# Fitting a minibinder to protein-arginine-phosphatase

Protein-arginine-phosphatase from Bacillota removes phosphate from arginine side chains. The site considered here poses a mixed chemical problem, because charged groups, small polar residues and hydrophobic side chains lie close together on its loops and helices. A binder has to cover nonpolar surface while offering partners to the polar groups it takes out of water.

Target sequence: MKRVLFVCTGNTCRSSMAEGLFRKMIKERGKEGEIDVDSCGIAAVAGMPASPQAVKVMKDIGVDISSHRAKTLSEELLRADLILTMTKSHKDYIVNKFPHTKGRVFVLAEFAEDEGDEGVDIADPYGGDEETYRRVAEALKEKLEKVLEKLDRA

Starting minibinder, 68 residues: QPITEEEFIRALQSGNLSDFEMIELFARLLESSGGFSEKTVEVLEEKDDEVAREYRRFFRELLRRRRQ

Structure prediction before any mutation:
Amino acid sequence: MKRVLFVCTGNTCRSSMAEGLFRKMIKERGKEGEIDVDSCGIAAVAGMPASPQAVKVMKDIGVDISSHRAKTLSEELLRADLILTMTKSHKDYIVNKFPHTKGRVFVLAEFAEDEGDEGVDIADPYGGDEETYRRVAEALKEKLEKVLEKLDRA
Amino acid sequence: QPITEEEFIRALQSGNLSDFEMIELFARLLESSGGFSEKTVEVLEEKDDEVAREYRRFFRELLRRRRQ
Repeated sequence: MKRVLFVCTGNTCRSSMAEGLFRKMIKERGKEGEIDVDSCGIAAVAGMPASPQAVKVMKDIGVDISSHRAKTLSEELLRADLILTMTKSHKDYIVNKFPHTKGRVFVLAEFAEDEGDEGVDIADPYGGDEETYRRVAEALKEKLEKVLEKLDRA
Repeated sequence: QPITEEEFIRALQSGNLSDFEMIELFARLLESSGGFSEKTVEVLEEKDDEVAREYRRFFRELLRRRRQ
């Protein structure tokens, strides 16, 4: 079982959407017994639900995250085999505070592209309308498809 | 190692925080049993870096959810 952890700030927008999308992709490919998915926030309020816009946009594309509850980053969660952060700042924080994670933490966009390009961080949609959340969802979906292909080749 | 909102604000206004240091202070503030207010958002508005903007948005969302 390979454990994949998605990380953002609060675990109510980006990383909760990423978890939901990736879990659906894993199910569609019959990989539920091979890949386990989780998410958390560096500065989450435990138990907080996903933002209403995230729930709505995910539902529109057949992903149900209405039962999502935010989790705070922890050593237990950081035992994941692959840690994918929404931004470079998230990655730098984790590696500096938890040095044992070095080599397992990557910025999502950079990991998805196979090269260390100037990673385009996944933008924080907070304060935006549903269209903003929809654009984030589409960006996440594109990157996560590449992540799954990459995991299949390993 | 929680900190008070006043300690957090003083640290932010010192003017020489790295991204790591700012994220660390933010995490410590949240450990302090929700000891922040609109004052935190206002101080973050005065900073012009990407980390400050992200945390300003996050604090606004937390305050909004408290009212509900």

All structures and all gains or losses in binding below come from computation, and none has been checked by experiment. Each trial makes one or two swaps in the binder and is compared with the parent sequence, meaning the best design up to that point.

## Trial 1: E54->P

With E54->P in the binder's fourth helix, predicted binding is about the same. The starting design cannot be placed reliably on the target, so there are no old contacts to compare. The proline rests against target T9, but this brings no clear advantage, and the swap is not kept.

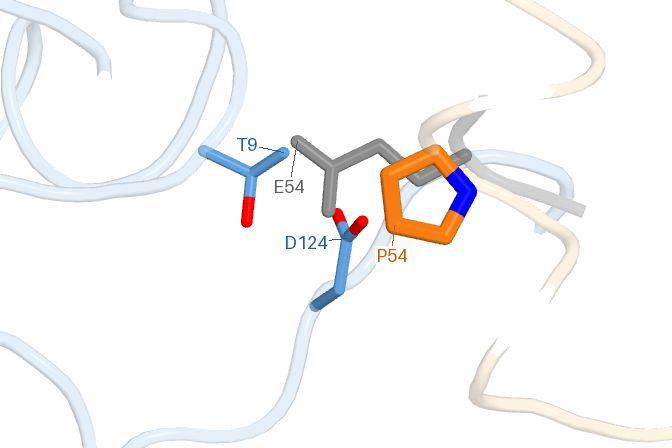
E54->P near target T9 and D124, with the old binder laid onto the new pose; the old side chain is gray, the new one orange and target residues blue. Here and below, any dashes link polar atoms that lie close in one sampled model; a bond that most other predictions lack is treated as absent in the text.

## Trial 2: F20->W and R60->W

Together, F20->W in the second helix and R60->W in the fourth make computed binding go down. Neither version has a dependable position on the target. Two bulky indole rings may be hard to accommodate, but their effects cannot be separated. Both swaps are dropped.

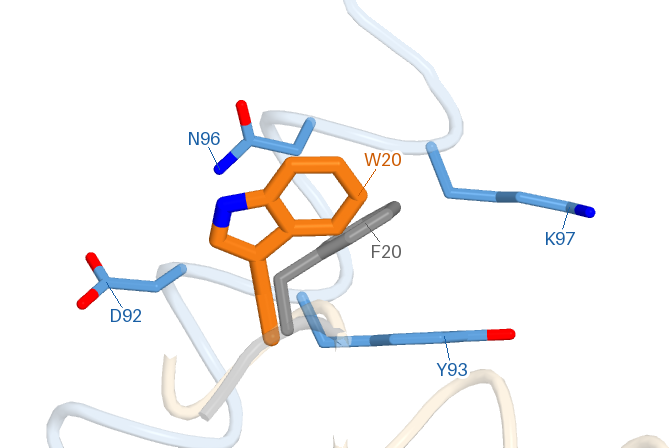
F20->W with target D92, Y93, N96 and K97.

## Trial 3: F20->I

The predicted effect of F20->I is neutral. A branched aliphatic side chain replaces the aromatic ring, keeping the position hydrophobic, and the binder's placement remains uncertain. The parent sequence retains phenylalanine.

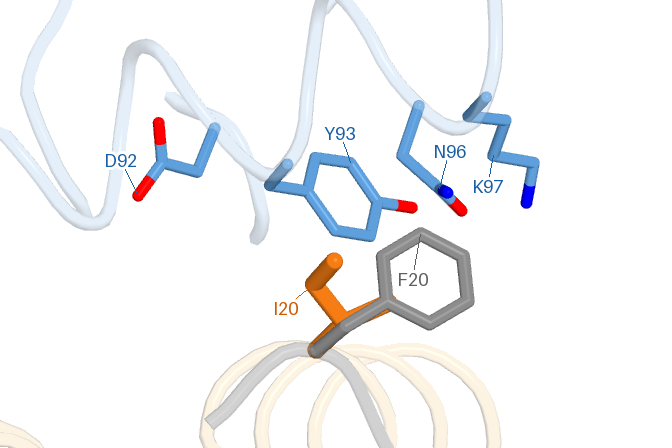
F20->I with target D92, Y93, N96 and K97.

## Trial 4: E54->R

E54->R leaves computed binding essentially level. Reversing a charge could matter greatly in a settled interface, but neither the glutamate nor the arginine has an identifiable partner here. The swap is set aside.

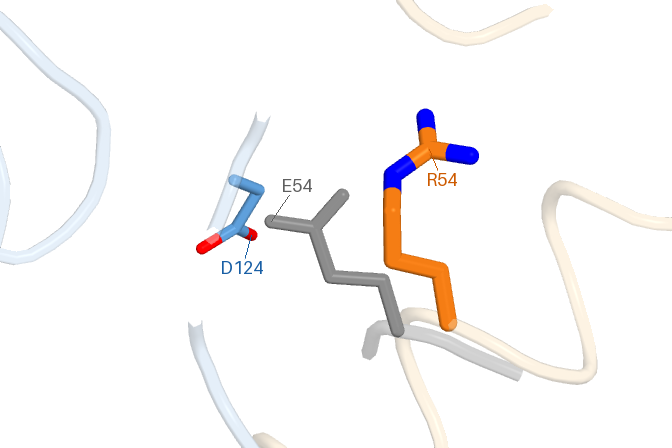
E54->R and target D124, with the old binder laid onto the new pose.

## Trial 5: E54->L

After E54->L, the modelled interaction gets weaker. Leucine replaces a carboxylate with hydrocarbon, yet loss of the negative charge is an unlikely explanation by itself, since proline and arginine remove it too. No trustworthy complex is available to suggest another, and E54 stays.

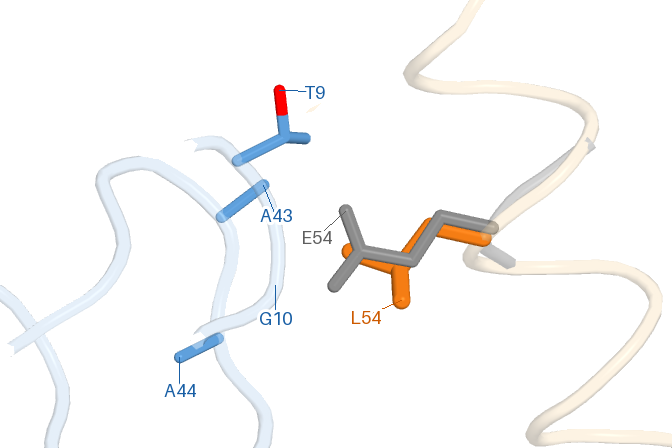
E54->L and target T9, G10, A43 and A44, with the old binder laid onto the new pose.

## Trial 6: F20->Y

F20->Y makes no appreciable difference to predicted binding. Whereas the phenylalanine has no assignable contacts, the tyrosine lies against Y93, N96 and K97 on a target helix. A plausible set of contacts does not guarantee an improvement, and the parent sequence is unchanged.

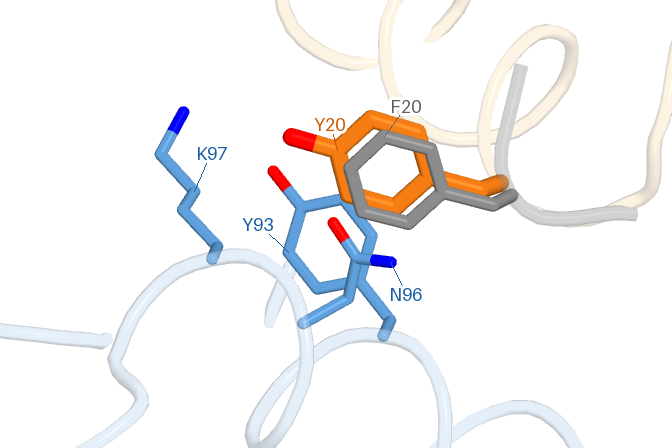
F20->Y with target Y93, N96 and K97.

## Trial 7: R60->M

The R60->M variant is expected to bind about as well as the parent sequence. Methionine keeps a long, flexible side chain but gives up the charge. The arginine's partners are unknown, and its replacement only grazes target Y126, perhaps too lightly to matter. R60 is retained.

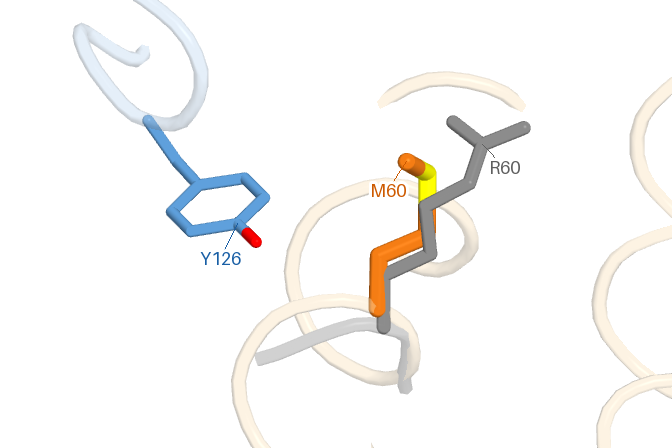
R60->M with target Y126.

## Trial 8: F26->Y

Computed binding holds roughly steady with F26->Y. The swap adds a hydroxyl to a ring on the binder's second helix, but no defined binding arrangement emerges with either residue. It is not carried forward.

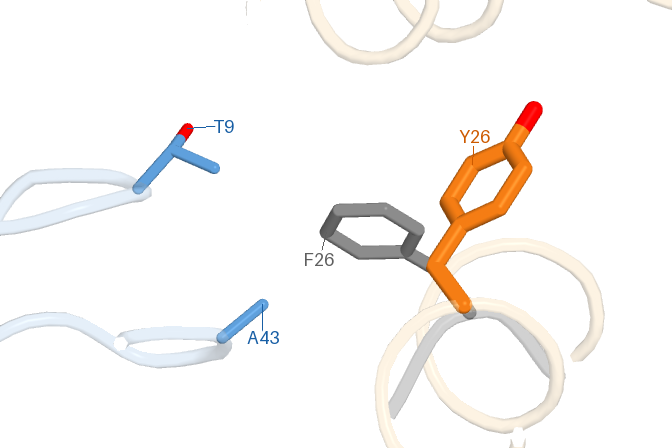
F26->Y with target T9 and A43.

## Trial 9: I23->A

For I23->A, the predicted effect is negative. Trimming this second-helix residue to a methyl group removes hydrophobic bulk that might support the binder's fold or its interface. With both complexes uncertain, that remains an inference. Isoleucine stays.

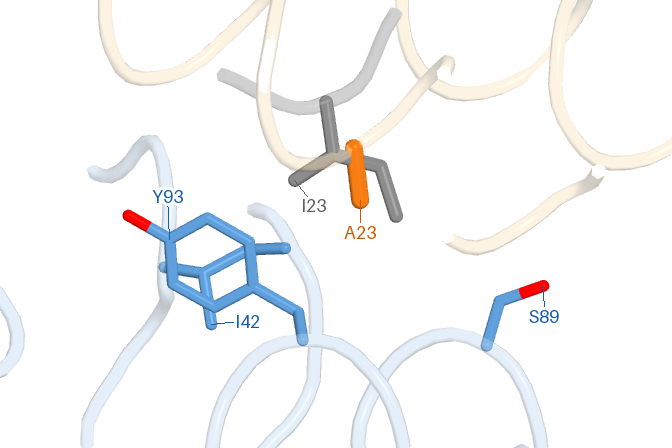
I23->A with target I42, S89 and Y93.

## Trial 10: E54->Q

Predicted binding is weaker with E54->Q, and the swap is rejected. Glutamine preserves the shape of glutamate while removing its charge. Neither form docks convincingly, so contacts cannot explain why this mild change fares worse than proline or arginine.

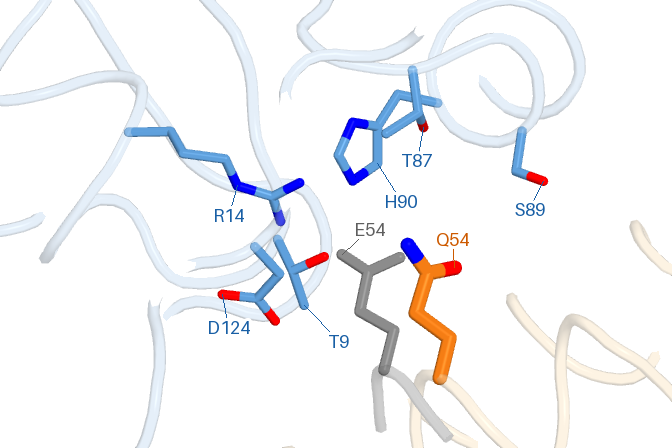
E54->Q with target T9, R14, T87, S89, H90 and D124.

## Trial 11: R65->S

R65->S is expected to give a weaker binder. Near the end of the fourth helix, serine gives up the reach and positive charge of arginine. Either loss could matter, though neither design has a reliable placement to show how. The starting design remains the parent sequence.

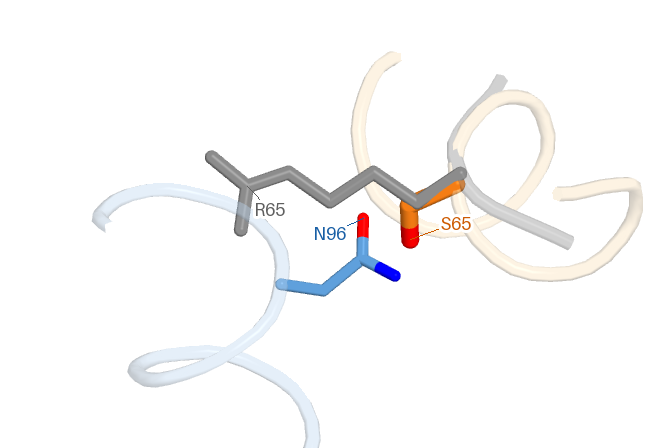
R65->S and target N96, with the old binder laid onto the new pose.

## Trial 12: R57->G and F58->Y

With R57->G and F58->Y, neighbors in the fourth helix, computed binding goes up sharply. The previously unplaced binder now takes a defined position. Its Y58 nestles against target T9, G10 and A43 and forms a hydrogen bond to the backbone of A43, while its G57 just brushes target Y126.

The new hydroxyl may anchor the ring among these loops, and removing the long arginine may let the helix approach more closely. This trial cannot divide the credit between them. Both swaps enter the parent sequence.

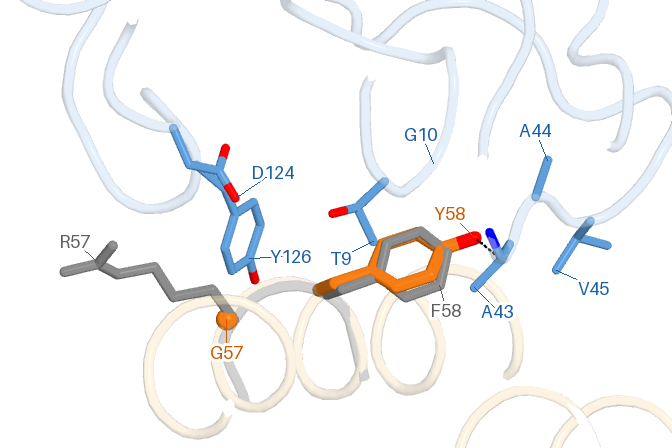
F58->Y and R57->G with target T9, G10, A43, A44, V45, D124 and Y126.

## Trial 13: Y58->E

Y58->E makes the modelled interaction much weaker. The tyrosine's packing against target T9, G10 and A43 and its hydrogen bond give way to a complex with no reliable geometry. Glutamate has no ring and, when charged, cannot donate a hydrogen bond, so it probably suits these loops poorly. Binder G57 is not enough to rescue it, and Y58 is kept.

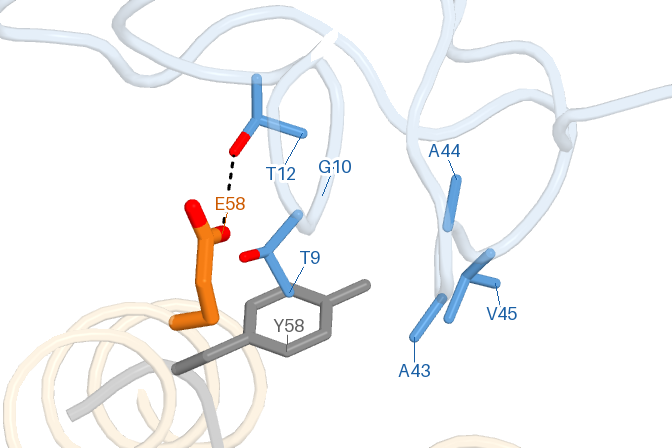
Y58->E with target T9, G10, T12, A43, A44 and V45.

## Trial 14: E24->K

The predicted effect of E24->K is strongly negative. In the parent sequence, this second-helix glutamate lies against target Y93, hydrogen bonds to it and forms a salt bridge with target K97. With lysine, the binder loses its defined placement, plausibly because attraction to K97 turns into repulsion. E24 stays.

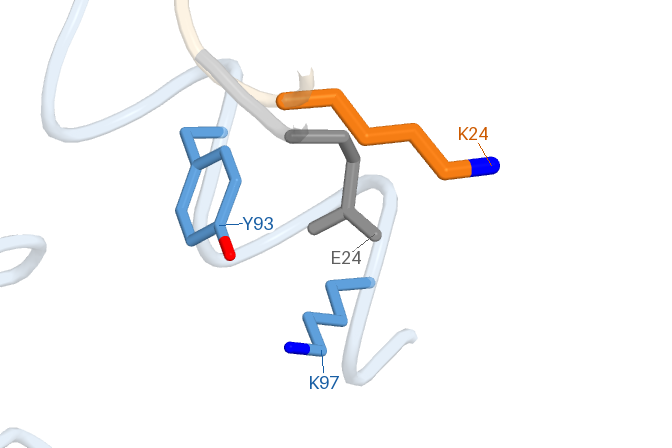
E24->K with target Y93 and K97.

## Trial 15: E31->R

Predicted binding is stronger with E31->R, further along the second helix. Neither the glutamate nor the arginine makes a lasting contact with the target, so contacts do not explain the gain. An indirect effect of overall charge or helix stability is possible. R31 joins the parent sequence.

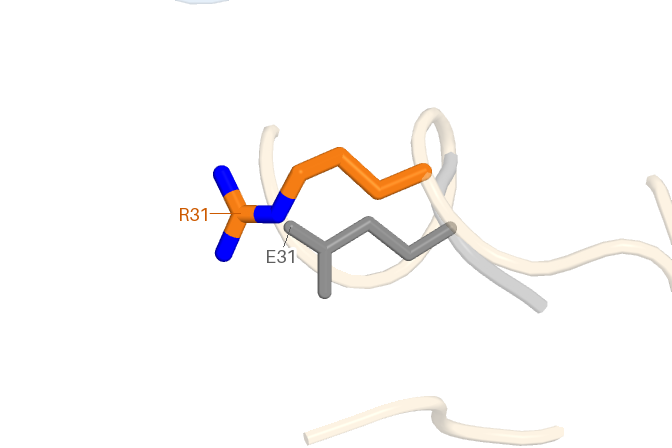
E31->R, with no target residue close enough to be drawn.

## Trial 16: A52->P

Computed binding goes down with A52->P. Neither residue at this fourth-helix position steadily touches the target, but the interface shifts elsewhere. Binder R31 now meets target T72, and binder Y55 gains a hydrogen bond to target S89 and packing against target H90. Meanwhile, binder E24 stops packing against target Y93, and binder E54 loses both its hydrogen bond to target T9 and its proximity to the like-charged target D124.

Proline lacks the backbone NH that a helix uses for hydrogen bonding, so it may distort this one and reposition its side chains. The swap is discarded.

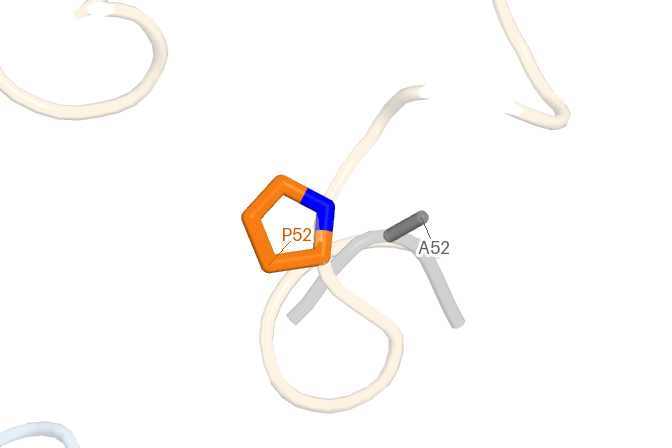
A52->P, with no target residue close enough to be drawn.

## Trial 17: A27->I

With A27->I in the second helix, the design is expected to be a much stronger binder. Alanine scarcely reaches target I42 and A43, whereas isoleucine sits against both. Binder E54 also gains packing against target T9. The larger hydrophobic side chain probably fills a gap over this nonpolar stretch of loop, and the swap is kept.

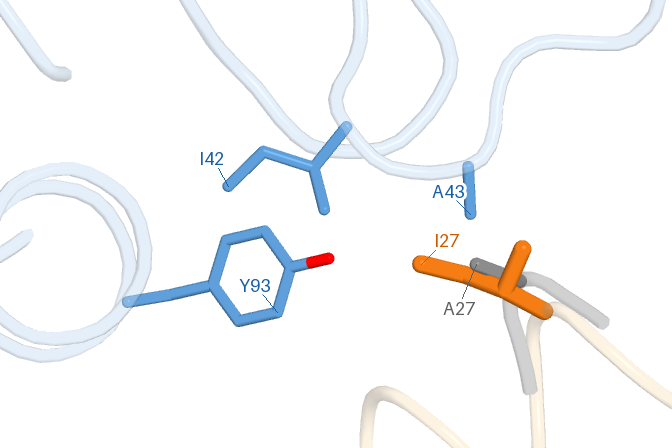
A27->I with target I42, A43 and Y93.

## The resulting design

The best design combines A27->I, E31->R, R57->G and F58->Y. Its predicted binding is far stronger than that of the starting design, and its interface is modelled with confidence.

Final sequence: QPITEEEFIRALQSGNLSDFEMIELFIRLLRSSGGFSEKTVEVLEEKDDEVAREYRGYFRELLRRRRQ

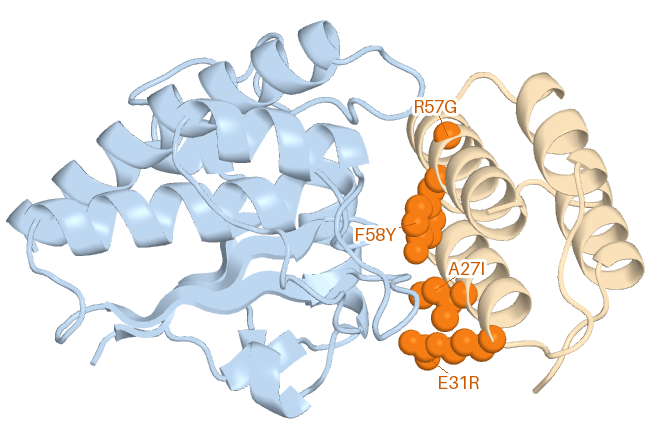
The whole final complex, with the target pale blue, the binder pale orange and side chains that differ from the start as orange spheres.

## What this target wants from a binder

The predictions favor a binder whose second and fourth helices converge on the target loops around T9, G10, I42 and A43. At binder position 27, they favor a hydrophobic side chain large enough to reach that surface, such as isoleucine. At position 58 they favor tyrosine, which offers both packing and a hydrogen bond to the target backbone, though it is tested only alongside G57. Binder L30 and Y55 add to the packing around target A43.

Facing the target helix that bears Y93 and K97, the models favor an acidic side chain at binder position 24, with hydrophobic support from binder F20 and I23. Arginine is preferred to glutamate at binder position 31, without a direct contact to explain why.

The fourth helix supplies the remaining contacts, whose individual worth is untested in the final design. Binder E54 hydrogen bonds to target T9 and H90 and pairs with target R14. Binder R60 and E61 engage target Y126, binder L62 covers target V45 and M48, and binder R65 lies against M48 while hydrogen bonding to the backbone of target P49 and A50. Some like charges remain close, with binder E50 near target D121 and binder E54 near target D124.

The predictions argue most strongly against lysine at binder position 24 and glutamate at 58, and they also disfavor proline at 52. In the starting design, they further disfavor shortening I23 or R65, placing leucine or glutamine at 54, and introducing tryptophans at 20 and 60 together.